Designing a minibinder for a Psychrobacter phospholipid-binding protein

The target is a phospholipid-binding protein from Psychrobacter, or possibly one domain of it. The site combines hydrophobic strand residues (V37, I55, M85, V86, A87, W119) with acidic E57 and E84, and loops carrying K46, R47, H50, Y77, E88 to K93, and D122.

Target sequence: MAKKVPEGQQCLNYNGKSPATPSMTVSNIPTGAESLVFVYNDVSNKRMQHGGHGIVEFALPEGATSAEVPRVFGHTYEVPVGIEMVAEYRNRKGEAGGAYKPPCSGGKNHLYTVDVQAWQGDSVLAETTVEMGRY

Starting binder, 77 residues: MDVDRLKAQFGPDGRGNTIEIEREDPNTVRNIPAYFRRGDDIDELNLPPLTVAAGTTPAEVVDLLRPRFERALRRSQ

Predicted starting complex, target first:
């Protein structure tokens, strides 16, 4: 069963309350990975697949095989220390930009996912997809 | 520097993207939409704002944006 996006974690247009990415523990990171890339998607909306909700990169300490990844707040260009924007979320004309767009379907039960990728230079060492929930 | 309007085409398969650049001040480039077609779908990559030195030419801005676009494209796959 798909879980639901927690109340308040939807976009501000639908009364979100300081919405942000879920915090994540990432384990079994391949040796040699230099960063983790997080690709946020609405898989129920073709335009918002492949990082439509934002793409960020988290720098790994040398030798790390696990990481605690901080939350990235929606609707802002501000990101935590150790995180860089790779691509901001897709927006419509006149919409403000930022690093992460929280779920924003208006309650239409879309499935939101994050692709988690371990990178060394220009090589993907590992990749998995995590369901964030429906909203 | 004045408001710039640029068009650029880049991507690994030679399919076109358009970059339109409007500077809000001489040191900032913002709202850089890049659209490209992948197979039968249209993907969009929105590059983060780029800060450039005063006097940076439109061609120089495109050259700065190209590696950022390529990095974002690889990560979006």
């Amino acid at each position: 069963m798909a879980k639901k996006v927690p109340e308040g974690q939807q976009c501000l247009n639908y009364n979100g309350k300081s919405p942000a990415t879920p915090s994540m523990t990432v384990s079994n990171i391949p040796t040699g990975a230099e960063s983790l890339v997080f690709v946020y998607n609405d898989v129920s909306n073709k335009r918002m697949q492949h990082g439509g909700h934002g793409i960020v990169e988290f720098a790994l300490p040398e030798g790390a095989t696990s990481a605690e990844v901080p939350r990235v707040f929606g609707h802002t260009y501000e990101v935590p220390v150790g995180i860089e924007m790779v691509a901001e979320y897709r927006n419509r004309k006149g919409e403000a930009g930022g690093a992460y767009k929280p779920p924003c379907s208006g309650g239409k039960n879309h499935l939101y996912t994050v692709d988690v990728q371990a990178w060394q230079g220009d090589s993907v060492l590992a990749e998995t997809t995590v369901e964030m929930g429906r909203y | 520097m004045d408001v710039d309007r640029l068009k650029a085409q880049f991507g690994p398969d030679g399919r076109g993207n358009t970059i339109e650049i409007e500077r809000e001040d001489p040191n900032t480039v913002r709202n850089i939409p890049a659209y490209f077609r992948r197979g039968d779908d249209i993907d969009e990559l929105n590059l983060p704002p780029l800060t450039v030195a005063a006097g940076t030419t439109p061609a120089e801005v495109v050259d700065l944006l190209r590696p950022r676009f390529e990095r974002a494209l690889r990560r979006s796959q």

The binder meets the site with its fourth strand (including positions 41 to 47), the following loop, and its helix (including 71 to 75). All structures and binding outcomes here are computed, with no affinity measurements behind them. Each variant is made from, and compared with, the parent sequence, meaning the best design so far. Swaps are always in the binder.

What happens with E to D at position 44 and P to W at position 48?

Prediction: Computed binding goes down. In the parent, E44 forms a salt bridge with target R47 and lies against R90, while P48 rests on target M85, V86 and A87. The shorter acid may fall short, or tryptophan may be too bulky, but the variant's pose is too uncertain to tell.

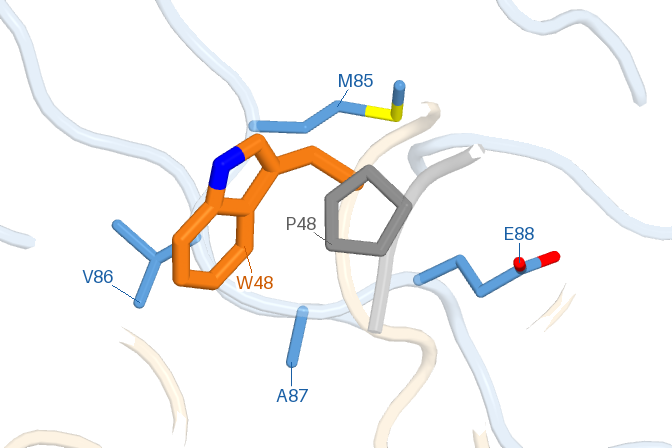
P to W at position 48, laid onto the parent's pose near target M85 to E88, with the old side chain gray, the new one orange and target residues blue. In every panel, a dashed line is a polar contact in that particular model; a bond that most other predictions lack is treated as absent in the text.

What about E to S at position 44 with Q to W at position 77?

Prediction: Computed binding is about the same. Serine cannot make a salt bridge to target R47, and Q77, at the binder's tip, has no stable contact to lose. The charge at 44 may be dispensable, though this pose is also unreliable. The parent stays.

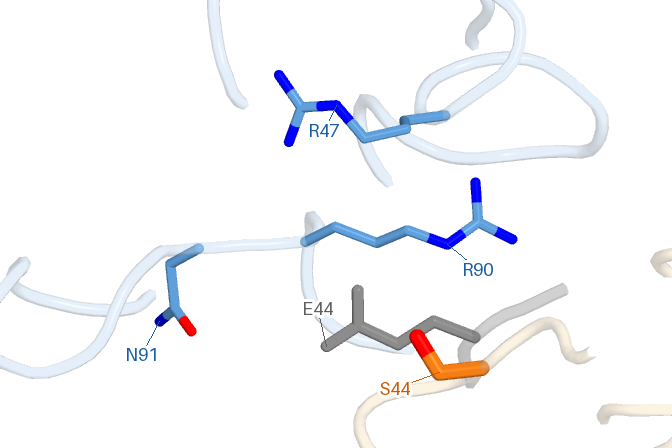
E to S at position 44, near target R47, R90 and N91.

What does R to Y at position 75 do?

Prediction: The swap is predicted to strengthen binding greatly. On the helix, R75 lies against target V37, V86 and W119 and forms a salt bridge with E57. Tyrosine keeps that packing and the backbone hydrogen bond with target Q117, adds packing against I55 and E57, and hydrogen bonds to E57. An aromatic ring with a polar tip probably suits this hydrophobic patch with its acidic edge. The variant becomes the parent sequence.

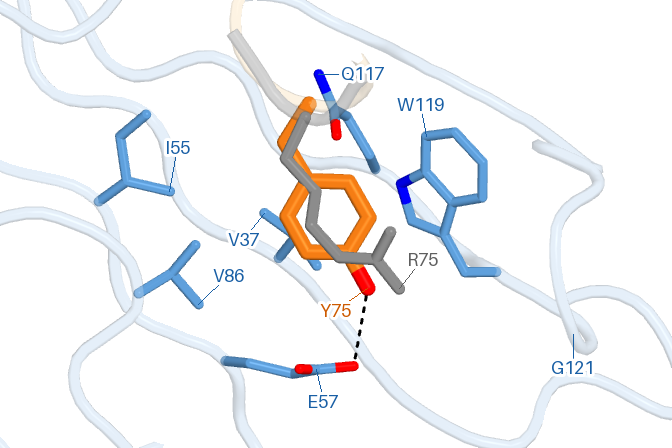
R to Y at position 75, among target V37, I55, E57, V86, Q117 and W119.

How does A to I at position 72 fare?

Prediction: The variant is predicted to bind much worse. Helix residue A72 only grazes target I55 and V86. A larger, branched side chain might disturb how the helix sits in this parent, but there is no dependable pose to show it.

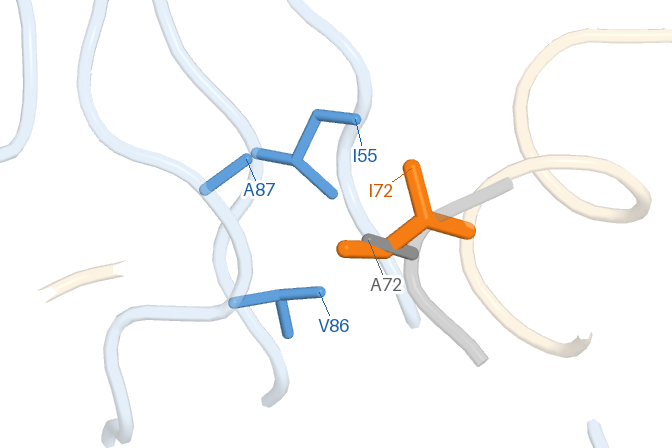
A to I at position 72, near target I55, V86 and A87.

And D to R at position 43 together with A to I at position 72?

Prediction: The predicted effect is strongly negative. D43 forms a salt bridge with target R90, which arginine cannot, and the pose is again uncertain. Since I72 alone gives a large drop, this says little about R43.

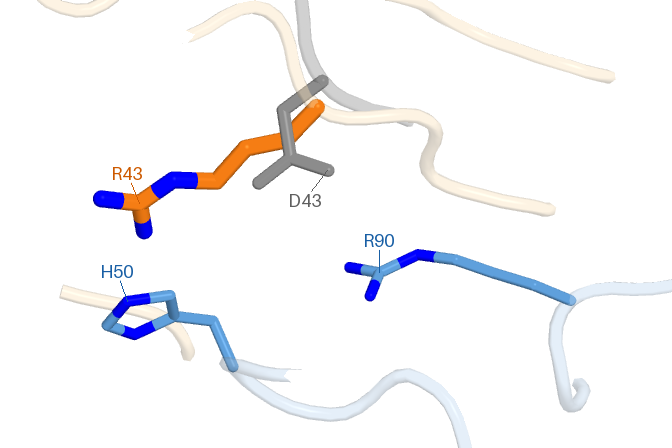
D to R at position 43, near target H50 and R90.

What follows from D to H at position 43?

Prediction: This swap is predicted to weaken binding. The salt bridge with target R90 gives way to a faint contact with H50, and binder S76 loses its backbone hydrogen bond with H50. Histidine seems to offer too little in return.

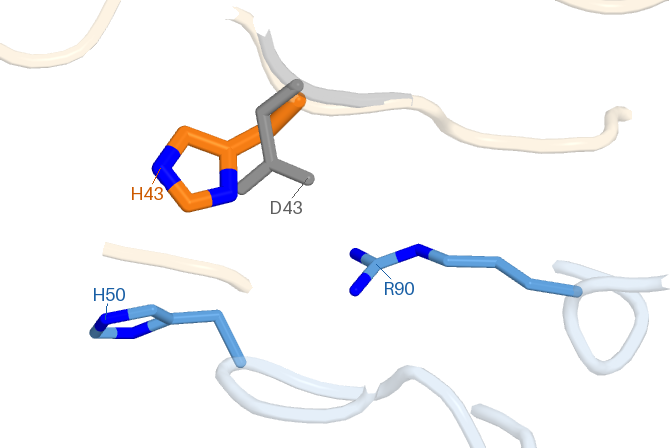
D to H at position 43, beside target H50 and R90.

What comes of D to L at position 41 with P to L at position 49?

Prediction: Computed binding goes down sharply. L41 touches target K46 but cannot pair with its charge as D41 does. In the loop, P49 rests on target Y77, whereas L49 only brushes E88. Binder D43 also loses its salt bridge, and P48 its contact with target A87. Either the missing charge or the loss of a rigid proline could be responsible.

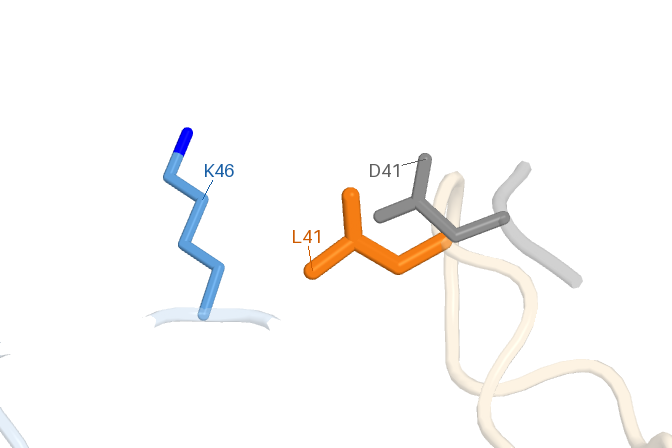
D to L at position 41, beside target K46.

What about N to R at position 46 with P to H at position 49?

Prediction: Computed binding hardly moves. R46 retains the backbone-to-backbone hydrogen bond and packing with target E88, and trades a hydrogen bond to the Y89 backbone for one to N91. H49 lies against target Y77 as proline does. Preserving these main contacts may explain the tolerance. Neither swap is kept.

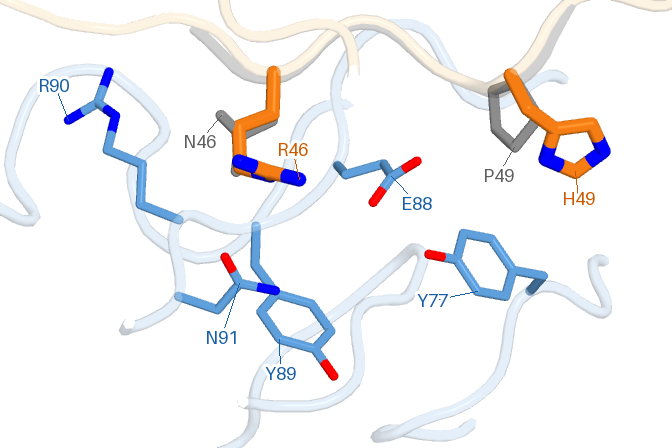
N to R at position 46 and P to H at position 49, near target Y77 and E88 to N91.

How do P to R at position 33 and D to R at position 43 fare?

Prediction: The variant is predicted to bind far better. P33, on the third strand, has no steady contact, whereas R33 hydrogen bonds to target N91 and the backbone of N91 and R92, and lies against K93. R43 gives up the salt bridge with target R90 and packs against H50, while binder R38 leaves H50 and its like-charge neighbor R90. Binder N46 gains contact with R90. Arginine's reach and hydrogen-bond donors plausibly suit this loop, but the credit belongs to the pair. Both swaps enter the parent sequence.

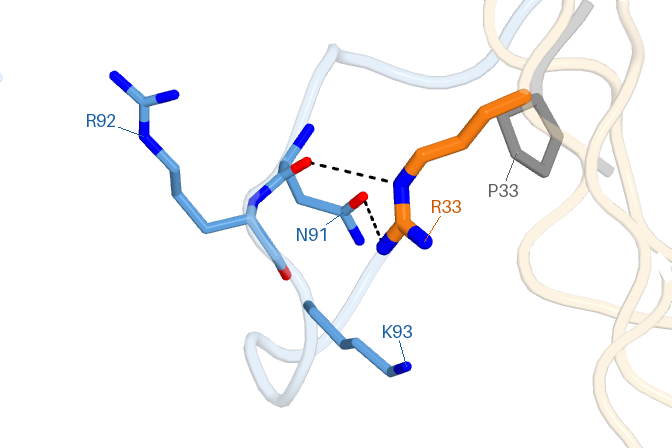
P to R at position 33, beside target N91, R92 and K93.

What happens with L to I at position 45 and A to I at position 72?

Prediction: Computed binding goes down a long way. I45, like leucine, makes only glancing contacts. I72 now presses on target V86, but binder Y75 loses its packing against I55 and E57, so one contact may come at the expense of more useful ones.

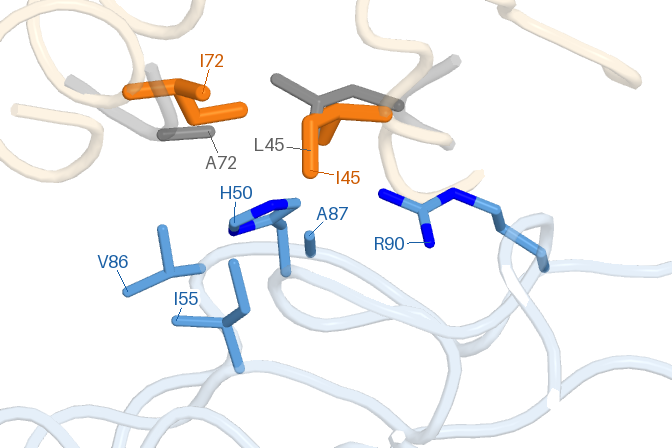
L to I at position 45 and A to I at position 72, near target H50, I55, V86, A87 and R90.

What does A to I at position 72 do alone in this parent?

Prediction: It is predicted to weaken binding greatly. I72 meets target A87, and binder E22 and E44 gain salt bridges with K93 and R90. However, binder R33 loses a hydrogen bond to N91, and N46 its packing against R90. The swap appears to shift contacts well beyond its own position.

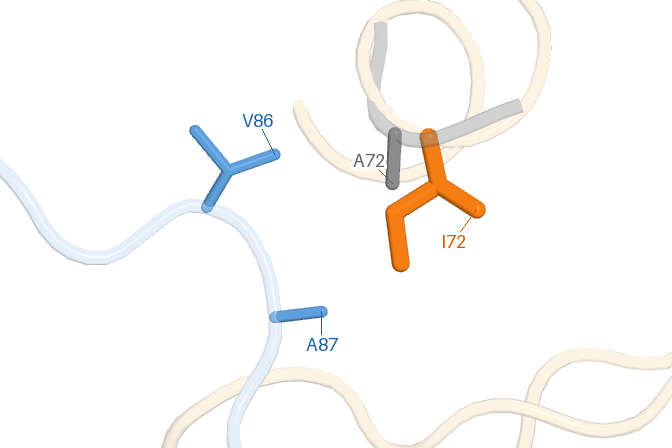
A to I at position 72, beside target V86 and A87.

And G to E at position 16 with A to I at position 72?

Prediction: Computed binding goes up. I72 sits against target V86 and A87, while binder P48 moves off those residues and onto Y77. Position 16, on the second strand, has no steady contact as either glycine or glutamate. E16 is all that separates this variant from the previous one, so it may act through the binder's fold or charge, but the contacts do not explain the reversal. Both swaps are carried forward.

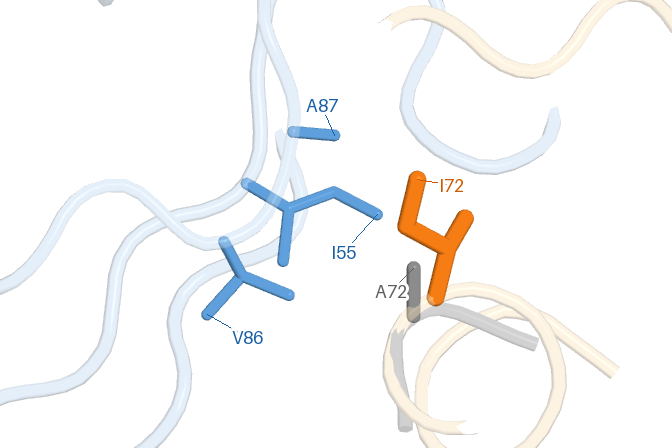
A to I at position 72, near target I55, V86 and A87.

What comes of L to I at position 45 with N to S at position 46?

Prediction: The predicted effect is large and negative. Position 45 makes no lasting contact before or after. S46 keeps the backbone bond with target E88 but loses packing against R90. Binder Y75 also loses its contact with I55 and its hydrogen bond to E57, suggesting that changes in the strand unsettle the helix.

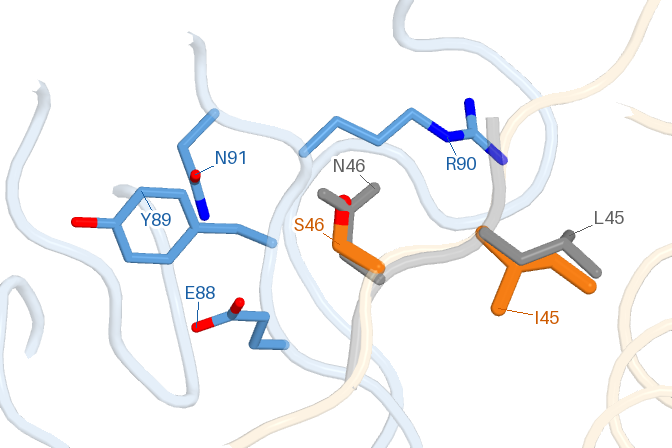
L to I at position 45 and N to S at position 46, near target E88 to N91.

How does R to Q at position 71 fare?

Prediction: Computed binding is essentially unchanged. Glutamine still touches target V86 but gives up the salt bridges with E57 and E84, which therefore seem to add little. The parent keeps R71.

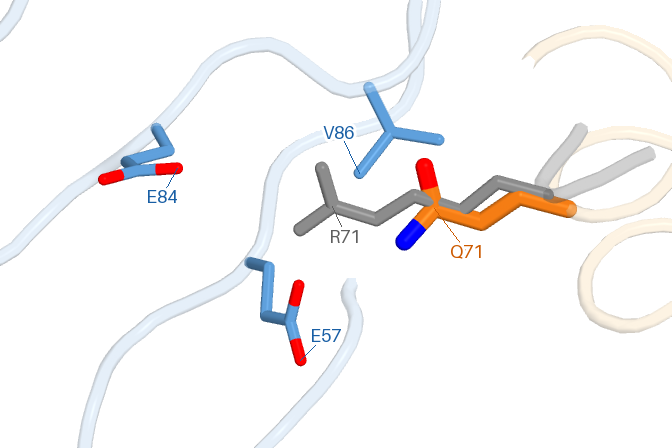
R to Q at position 71, near target E57, E84 and V86.

What about R to L at position 43 with L to Y at position 47?

Prediction: The predicted effect is neutral. L43 loses firm contact with target H50 but removes a positive charge near R90. Y47 packs against target V86, which leucine only skims. Gains and losses may cancel, and the parent stays.

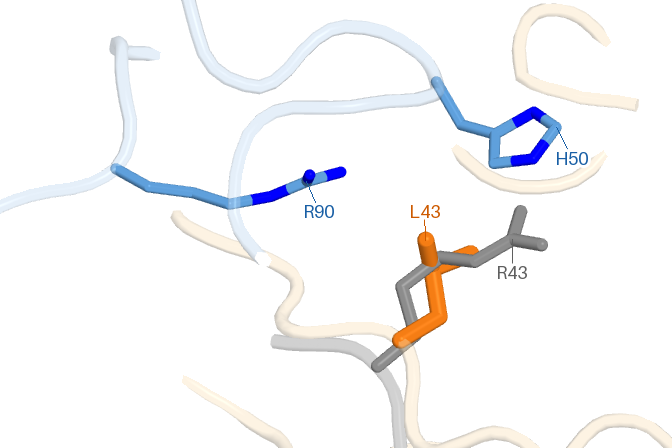
R to L at position 43, near target H50 and R90.

What follows from R to M at position 74 with S to Y at position 76?

Prediction: The variant is predicted to bind much worse. M74 stays against target W119 but cannot form the salt bridge with D122. Y76 keeps serine's contact with target H50, reaches I55, and hydrogen bonds to R90 and the H50 backbone. Meanwhile binder R71 shifts from E84 and V86 to D122, and P48 leaves Y77. Lost charge or added bulk could be the cause.

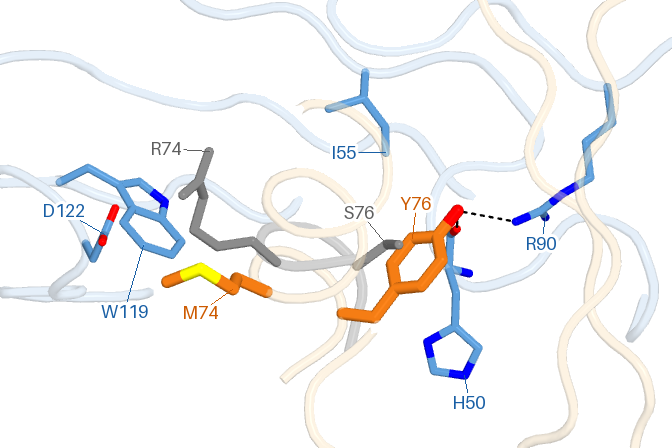
R to M at position 74 and S to Y at position 76, near target H50, I55, R90, W119 and D122.

The best design overall combines Y75, R33, R43, E16 and I72. It is predicted to bind far better than the start, with a confidently modelled interface.

Final sequence: MDVDRLKAQFGPDGRENTIEIEREDPNTVRNIRAYFRRGDDIRELNLPPLTVAAGTTPAEVVDLLRPRFERILRYSQ

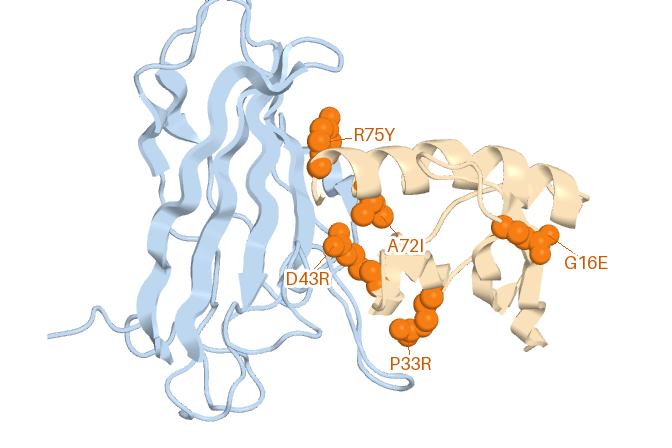
The whole final complex, with the target pale blue, the binder pale orange and side chains that differ from the start as orange spheres.

What does this target want from a binder?

The predictions most clearly favor tyrosine at binder position 75, covering target V37, I55, V86 and W119 and hydrogen bonding to E57. They also favor arginines at 33 and 43 together, reaching target N91 and H50. Position 46 holds the strand to the backbone of target E88, with asparagine or, in the one pairing tried, arginine. Positions 43, 44 and 71 show some latitude in charge.

The favored design retains an acid at 41 facing target K46, prolines at 48 and 49 against Y77, arginine at 74 facing D122, and a small serine at 76, although these are only changed in paired swaps. The predictions argue against histidine at 43, the variants with isoleucine at 45 or tryptophan at 48, and isoleucine at 72 unless E16 accompanies it.